# Shaping a minibinder against a MarR family regulator

An arginine on a loop, just ahead of a helix, is the most distinctive residue of this site: in the starting model, five binder side chains gathered around it. It belongs to a MarR family transcriptional regulator from Bacillota, targeted here by a 94-residue, four-helix minibinder.

Target sequence: MKKKGIGFYFKRIDEIMSMAANAHLKKYDITCSQANILFYMLEKGKNVVMQKEIEQEFGLRHSTIIGLLKRMEKNNFVRVEVNPEDHRCRQVILLDKAFELGSEMKEHRKYMDSLITGALNDEEEKELKNLLTKVYEHMYQDNDKCEK

Starting binder: GIFMLIEELQDLDYFVEDYPEVQKLMKEIIDLRQSIMDKGLPSEDEFEEFDKELFEKAEKLKKLVEEQIEDEEVKKDLVELLDEIMFMAQWGYQ

A model of the two together, with the target as the first chain:
Amino acid sequence: MKKKGIGFYFKRIDEIMSMAANAHLKKYDITCSQANILFYMLEKGKNVVMQKEIEQEFGLRHSTIIGLLKRMEKNNFVRVEVNPEDHRCRQVILLDKAFELGSEMKEHRKYMDSLITGALNDEEEKELKNLLTKVYEHMYQDNDKCEK
Amino acid sequence: GIFMLIEELQDLDYFVEDYPEVQKLMKEIIDLRQSIMDKGLPSEDEFEEFDKELFEKAEKLKKLVEEQIEDEEVKKDLVELLDEIMFMAQWGYQ
């Protein structure tokens, strides 16, 4: 029998969650990456953000953000344009189609959370959160290992 | 995770339109992702087979990218992404 460390469970759970997310999002014609960006903007109440902010928030490569935004723009979720007040900057503007998904995105987030918490009672959920926070803060302290 | 990294790879297909060998292998990786996604909840053996195939294809694609892609920024981004994919895939079948 193969011995499995805690890291294996993180990897496998992430993979299963990604599969569930993609299946859930398929009916909205949106990918996980697109949903993450839209949810970020909608949750923050930001109808407009700089492209650089998205790159920094999600740790995206410059080539990736260009390709990703082109697809989102083609599907009418956003418009990408030069910032009229600072022509060195590009900005991403939410369109009506993205706002129409707002409640669906909140429902999606609840569904994804339930995939983990559905296995746990209230005490177990609290303890898991405490333990994950402890690990996260340890890894954050050691930045040279946790830099993307 | 691994499925999001492969999705990111697909987002770069715009930059490899002029490189048919790169495009072909990139499509094979994207198709491999779709195949396992279509299984619903794969067995552990199916996950391990996916990880092994993914590693092999990503390694081959990395070599093609290093040899053929002319734009240094695109090359750097693809190599970094493929290294991440290979790392995650190797972690999964060890």
């Amino acid at each position: 029998m193969k011995k499995k460390g805690i890291g294996f469970y993180f990897k496998r759970i992430d993979e299963i969650m990604s599969m569930a997310a993609n299946a859930h999002l398929k009916k909205y014609d949106i990918t996980c990456s697109q949903a993450n960006i839209l949810f970020y903007m909608l949750e923050k109440g930001k109808n407009v953000v700089m492209q650089k902010e998205i790159e920094q928030e999600f740790g995206l490569r410059h080539s990736t953000i260009i390709g990703l935004l082109k697809r989102m723009e083609k599907n009418n979720f956003v418009r990408v344009e030069v910032n009229p007040e600072d022509h060195r900057c590009r900005q991403v503007i939410l369109l009506d189609k993205a706002f129409e998904l707002g409640s669906e995105m909140k429902e999606h987030r609840k569904y994804m959370d339930s995939l983990i918490t559905g296995a746990l009672n209230d005490e177990e959920e609290k303890e898991l959160k405490n333990l994950l926070t402890k690990v996260y803060e340890h890894m954050y302290q050691d930045n040279d290992k946790c830099e993307k | 995770g691994i499925f999001m990294l492969i999705e990111e790879l697909q987002d770069l297909d715009y930059f490899v339109e002029d490189y048919p060998e790169v495009q072909k292998l990139m499509k094979e990786i994207i198709d491999l992702r779709q195949s396992i996604m279509d299984k619903g909840l794969p067995s552990e053996d199916e996950f391990e087979e996916f990880d092994k195939e993914l590693f092999e294809k990503a390694e081959k694609l990395k070599k093609l990218v290093e040899e053929q892609i002319e734009d240094e920024e695109v090359k750097k981004d693809l190599v970094e992404l493929l290294d991440e994919i290979m790392f995650m895939a190797q972690w999964g079948y060890q």

All structures and outcomes were computed with a predictive model, and none was measured at the bench.

The arginine is target R61. Its stretch of the target, running to R71, met binder helices 1 and 4, while all four helices touched a second surface, roughly target G7 to N22. Each round edited the binder and was compared with the parent, the best design up to that point.

## Round 1: D11N/L12M

D11N/L12M ranked higher than the starting design and became the parent. In binder helix 1, D11 had formed a salt bridge with target R71. Neutral N11 hydrogen-bonded to it instead and lay against target G67 as well as L68. M12 kept the leucine's contact with target S63 but lost T64. An amide and a flexible methionine may fit this helix face better, though neither was tested alone.

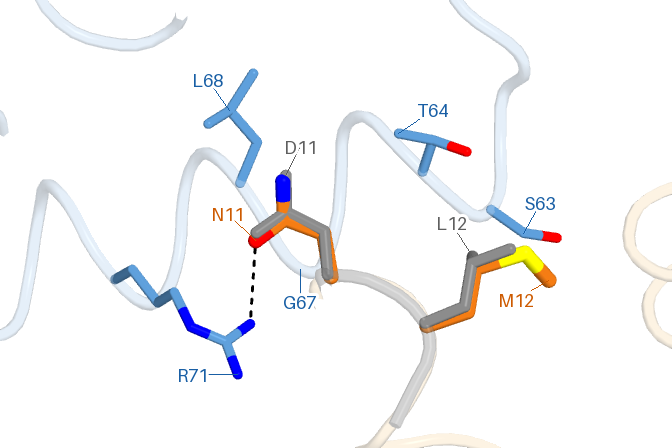
D11N/L12M beside target S63, T64, G67, L68 and R71, with old side chains gray, new ones orange and target residues blue. Only one of the repeated predictions is pictured each time, with dashes for its possible hydrogen bonds; the text counts only contacts that most of the models share.

## Round 2: R33A/L81F

R33A/L81F scored level with the parent and was dropped. Binder R33, in helix 2, had only grazed target N22, and alanine made no lasting contact. In helix 4, F81 rested on target R61, as leucine had, and also reached T64. Binder E8 lost its salt bridge to R61, perhaps offsetting the extra packing.

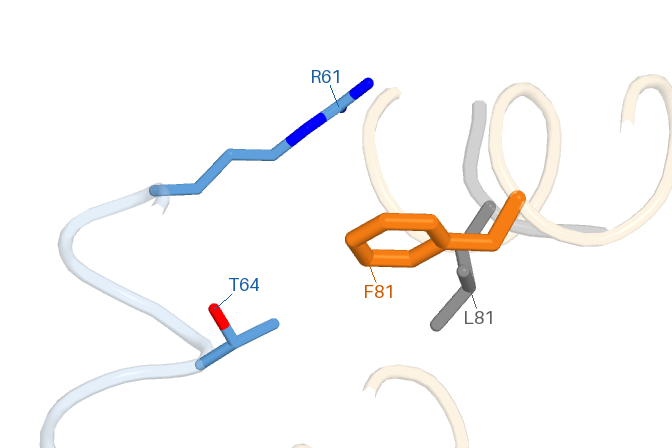
L81F with target R61 and T64.

## Round 3: M12L/G92W

M12L/G92W underperformed in silico and was discarded. The restored leucine touched target S63 just as methionine had. Near the end of binder helix 4, tryptophan lay against target F8 and K11, which glycine had hardly reached. These contacts do not explain the decline, and either edit could be responsible.

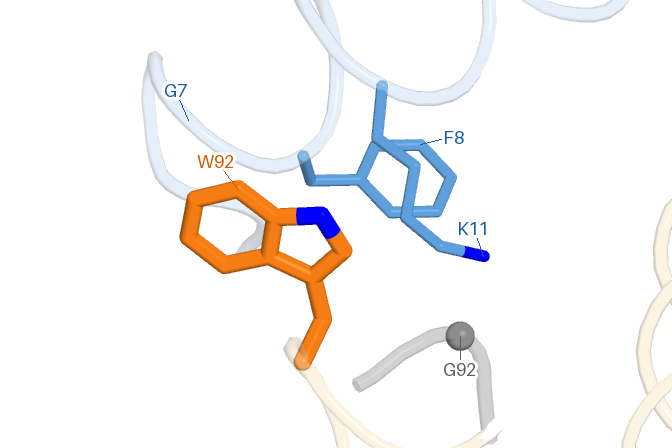
G92W with target G7, F8 and K11, the old binder superimposed on the new pose.

## Round 4: F3H/G92Y

With F3H/G92Y the ranking held steady, so the parent stayed. In binder helix 1, histidine preserved the phenylalanine's contacts with target E15, S18 and M19, suggesting that a more polar ring can serve there. Y92 leaned on target G7 and F8 and hydrogen-bonded to their backbone. Again, filling the space beside binder position 92 brought no net gain.

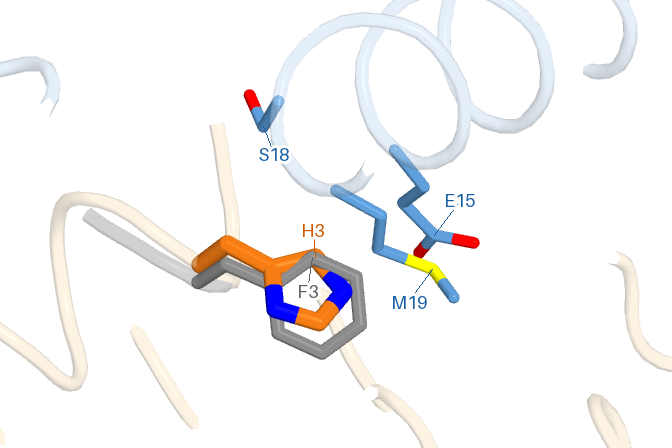
F3H with target E15, S18 and M19.

## Round 5: L81I

L81I was indistinguishable from the parent by the score and was not kept. Isoleucine sat against target R61 as leucine had. An arginine's aliphatic stem offers a surface for hydrophobic packing, and this one seemed to accept several shapes.

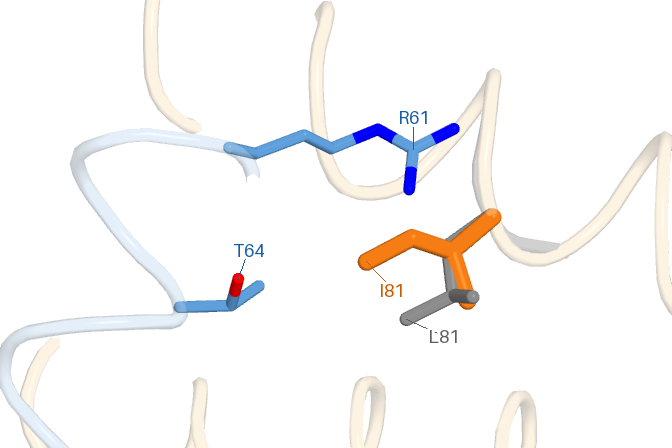
L81I with target R61 and T64.

## Round 6: I2T/P42Y/D77I

I2T/P42Y/D77I ranked far lower than the parent and was rejected. On binder loops, T2 added a hydrogen bond to its contact with target E15, and Y42 took over the proline's place on target M19. In helix 4, D77 had lain against target R61 and S63 and hydrogen-bonded to the serine. Isoleucine cannot make that bond and scarcely reached either residue. This loss is a plausible cause, though the other edits may have contributed.

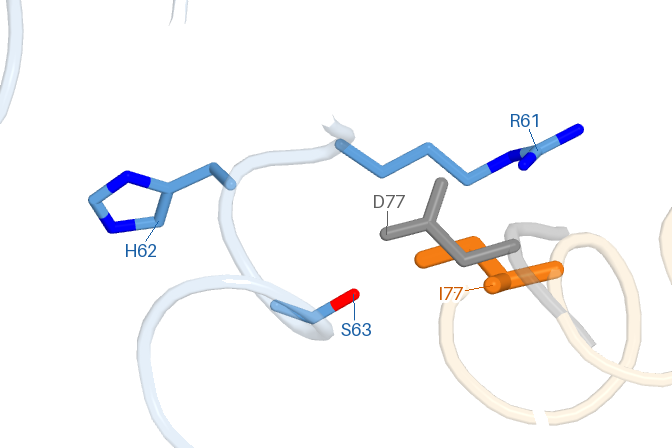
D77I with target R61, H62 and S63.

## Round 7: D77E/L81V/M88L

D77E/L81V/M88L, all in binder helix 4, outperformed the parent in silico and replaced it. E77 kept the hydrogen bond to target S63 and added bonds to the backbone of H62 and S63. Backbone NH groups at the start of a helix are good partners for a carboxylate, and the longer glutamate may reach them more easily. V81 still touched target R61, while L88 traded the methionine's packing on target K11 for a backbone hydrogen bond. The gain belongs to the three edits jointly.

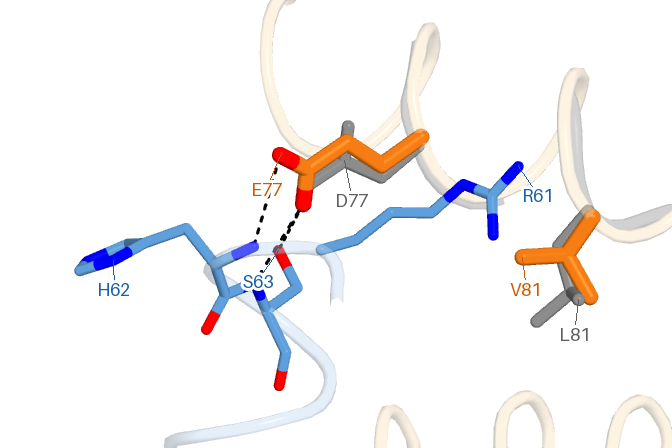
D77E/L81V with target R61, H62 and S63.

## Round 8: Q10D

Q10D scored on a par with the parent and was set aside. In binder helix 1, glutamine had only brushed target R71, whereas aspartate made a salt bridge and a backbone hydrogen bond with it. Binder N11 and M12 both lost touch with target T64, which may have cancelled any benefit.

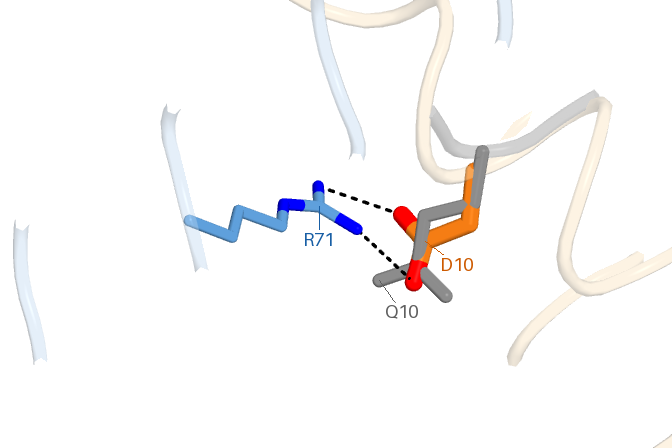
Q10D with target R71.

## Round 9: E73Q/E77Q/E84I

E73Q/E77Q/E84I was expected to be a weaker binder than the parent and went no further. The edits removed three negative charges from binder helix 4. Position 73 had no lasting target contact in either form. Q77 still bonded to target S63 but lost the H62 backbone, and I84 gave up the glutamate's salt bridge to target R61. Together, these changes suggest that this corner prefers acidic partners.

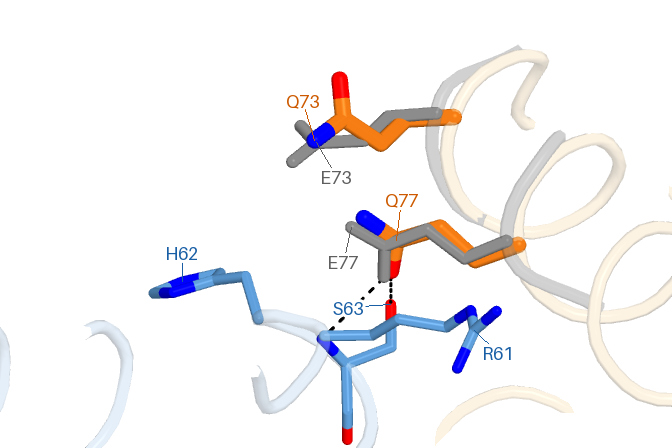
E77Q and E73Q with target R61, H62 and S63.

## Round 10: D13E/I36F/E72K

D13E/I36F/E72K left the ranking about where it was and was not adopted. In binder helix 1, E13 retained the aspartate's salt bridge to target R71. In helix 2, F36 settled onto target M19, which isoleucine had barely met. The charge reversal in helix 4 involved no stable target contact.

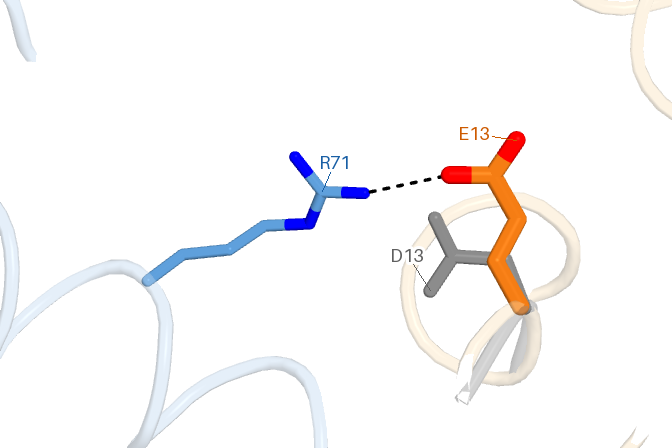
D13E with target R71.

## Round 11: Y14M

Y14M tied with the parent, which was retained. In binder helix 1, methionine kept the tyrosine's packing against target K70 and added I66. Apparently a flexible hydrophobic chain can cover the lysine's stem about as well as a ring.

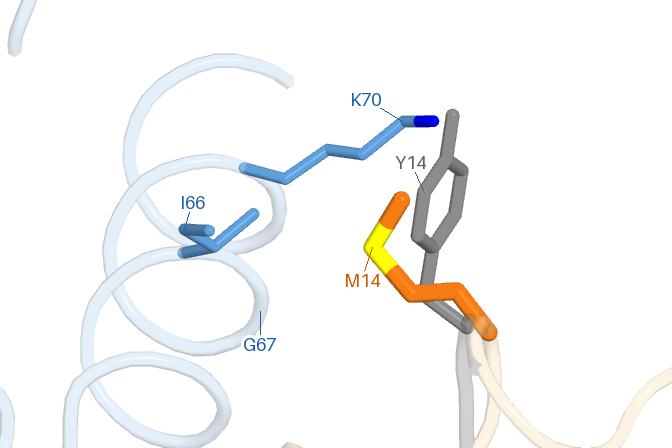
Y14M with target I66, G67 and K70.

## Round 12: D51Y/E80Y/E84W

D51Y/E80Y/E84W scored far below the parent and was abandoned. In binder helix 3, D51 had formed salt bridges with target K11 and R12, despite sitting near the like-charged E15. Tyrosine hydrogen-bonded to K11 and E15 instead. In helix 4, E80 and E84 both gave up salt bridges to target R61: Y80 merely rested on it, and W84 made no steady contact. Swapping three acids for bulky rings probably suited these basic surfaces poorly.

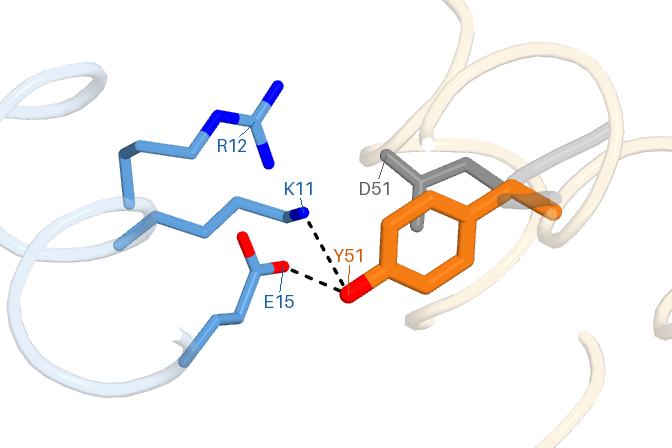
D51Y with target K11, R12 and E15.

## Round 13: M37F

M37F was superior by the score and became the new parent. In binder helix 2, methionine had touched target M19 and N22, while phenylalanine touched only M19. Aromatic rings pack well against methionine's polarizable sulfur, which may explain the gain from this single edit. Elsewhere, binder L88 gained packing on target K11, and binder Q94 a backbone hydrogen bond to target K4.

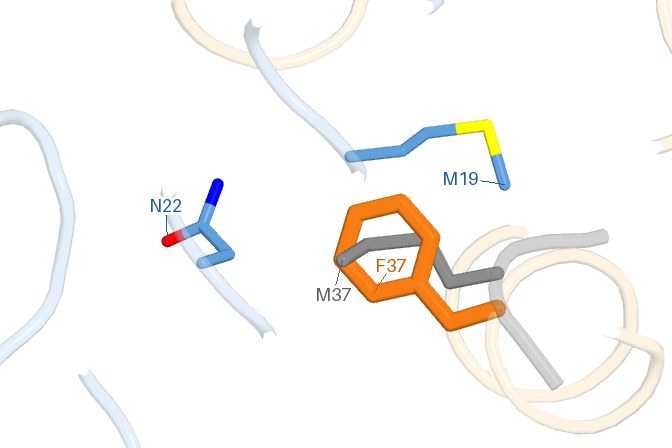
M37F with target M19 and N22.

## Round 14: F3L/G92N

F3L/G92N ranked lower, leaving the parent in place. Binder L3 kept target S18 and M19 but lost E15, and binder P42 and F47 also slipped off M19. N92 only skimmed target F8. Since histidine had preserved all three contacts at position 3, a flat ring may matter there, although both substitutions came with an edit at 92.

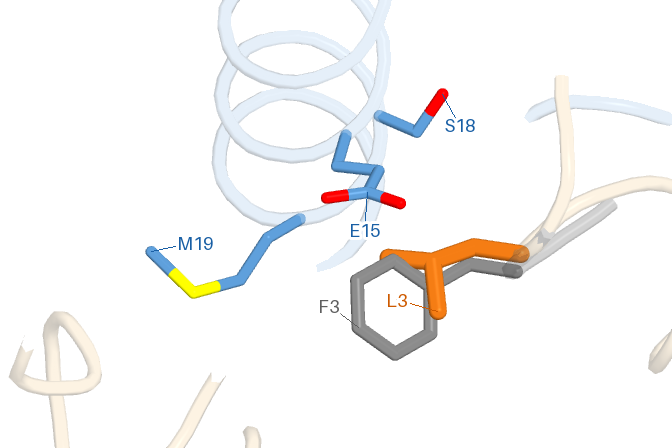
F3L with target E15, S18 and M19.

## Round 15: W91L

W91L was predicted to be a weaker binder and was not carried forward. In binder helix 4, tryptophan had spread across target G7, F8 and K11 and made a backbone hydrogen bond with K4. Leucine reached only K11. Glycine leaves a helix surface open, and the broad indole probably covers it in a way leucine cannot.

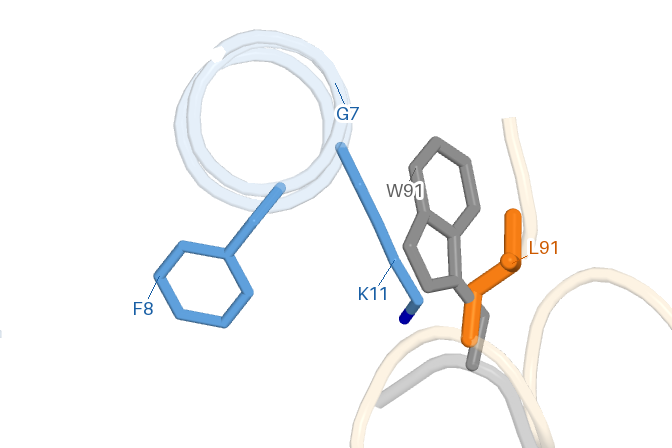
W91L with target G7, F8 and K11.

## Round 16: E7D/F47Y

E7D/F47Y was far inferior by the score and was discarded. In binder helix 1, E7 had hydrogen-bonded to target T31 and to both the side chain and backbone of S33. The shorter aspartate kept only a bond to S33. In helix 3, F47 had packed against target R12, I16 and M19, but tyrosine held only R12, its hydroxyl perhaps ill suited to the hydrophobic patch. Either loss could account for much of the drop.

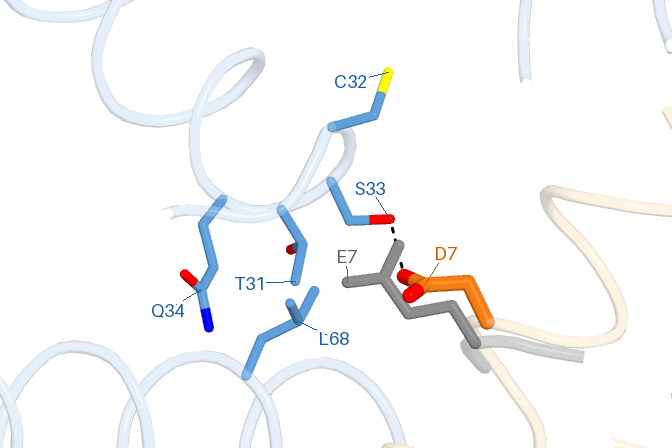
E7D with target T31, C32, S33, Q34 and L68.

## Round 17: E8D

E8D ranked alongside the parent and did not replace it. In binder helix 1, aspartate gave up the salt bridge to target R61 but still touched T64, now through a backbone hydrogen bond. That bridge appeared dispensable, perhaps because other binder acids remained near the arginine.

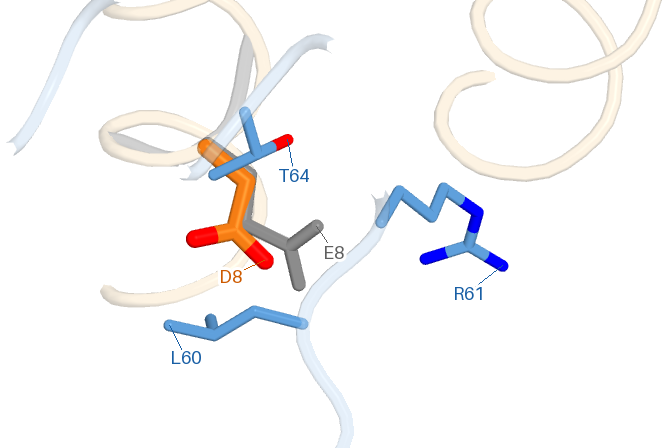
E8D with target L60, R61 and T64.

## Round 18: E80Q

E80Q made no appreciable difference to the score, and the parent stood. In binder helix 4, glutamine replaced the salt bridge to target R61 with a hydrogen bond. With binder E8 and E84 still present, a neutral polar partner seemed sufficient.

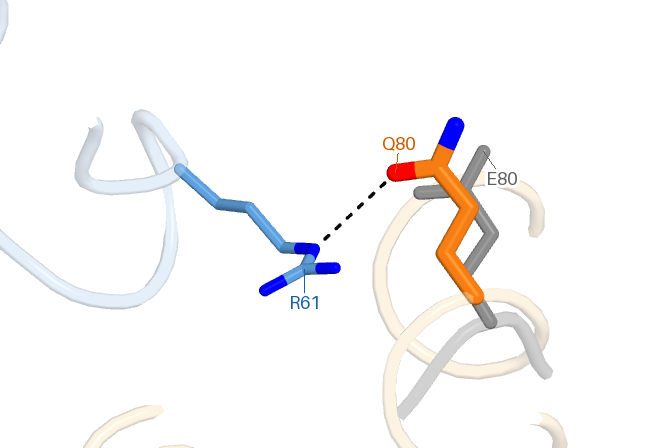
E80Q with target R61.

## What the target wants

The best design was the parent from round 13, carrying D11N/L12M/M37F/D77E/L81V/M88L. It ranked far higher than the start, with a confidently predicted interface.

Final binder: GIFMLIEELQNMDYFVEDYPEVQKLMKEIIDLRQSIFDKGLPSEDEFEEFDKELFEKAEKLKKLVEEQIEDEEVKKELVEVLDEIMFLAQWGYQ

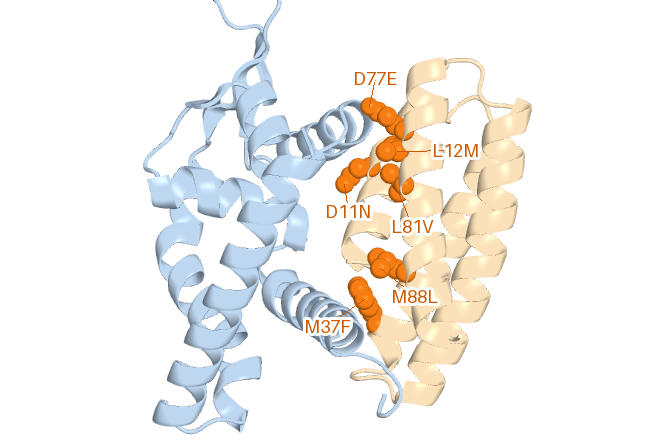
The final complex, with the target pale blue, the binder pale orange and side chains that differ from the start as orange spheres.

Around target R61, H62 and S63, the predictions favor glutamate at binder 77, an acid at 84 and a hydrophobic residue at 81, with some latitude at 8 and 80. Along target S63 to R71, they favor binder N11 and M12 as a pair. Target T31 and S33 appear to need the reach of binder E7.

On the other surface, the models favor phenylalanines at binder 37 and 47 and a ring at 3 around target M19, with tryptophan at 91 over target G7, F8 and K11. The evidence is cleanest for 37 and 91, which were edited alone.

The predictions argue against shrinking binder W91, shortening E7 while adding a hydroxyl to F47, or replacing several interface acids with hydrophobic residues. Extra contacts at binder 10 and 92 brought no computed gain.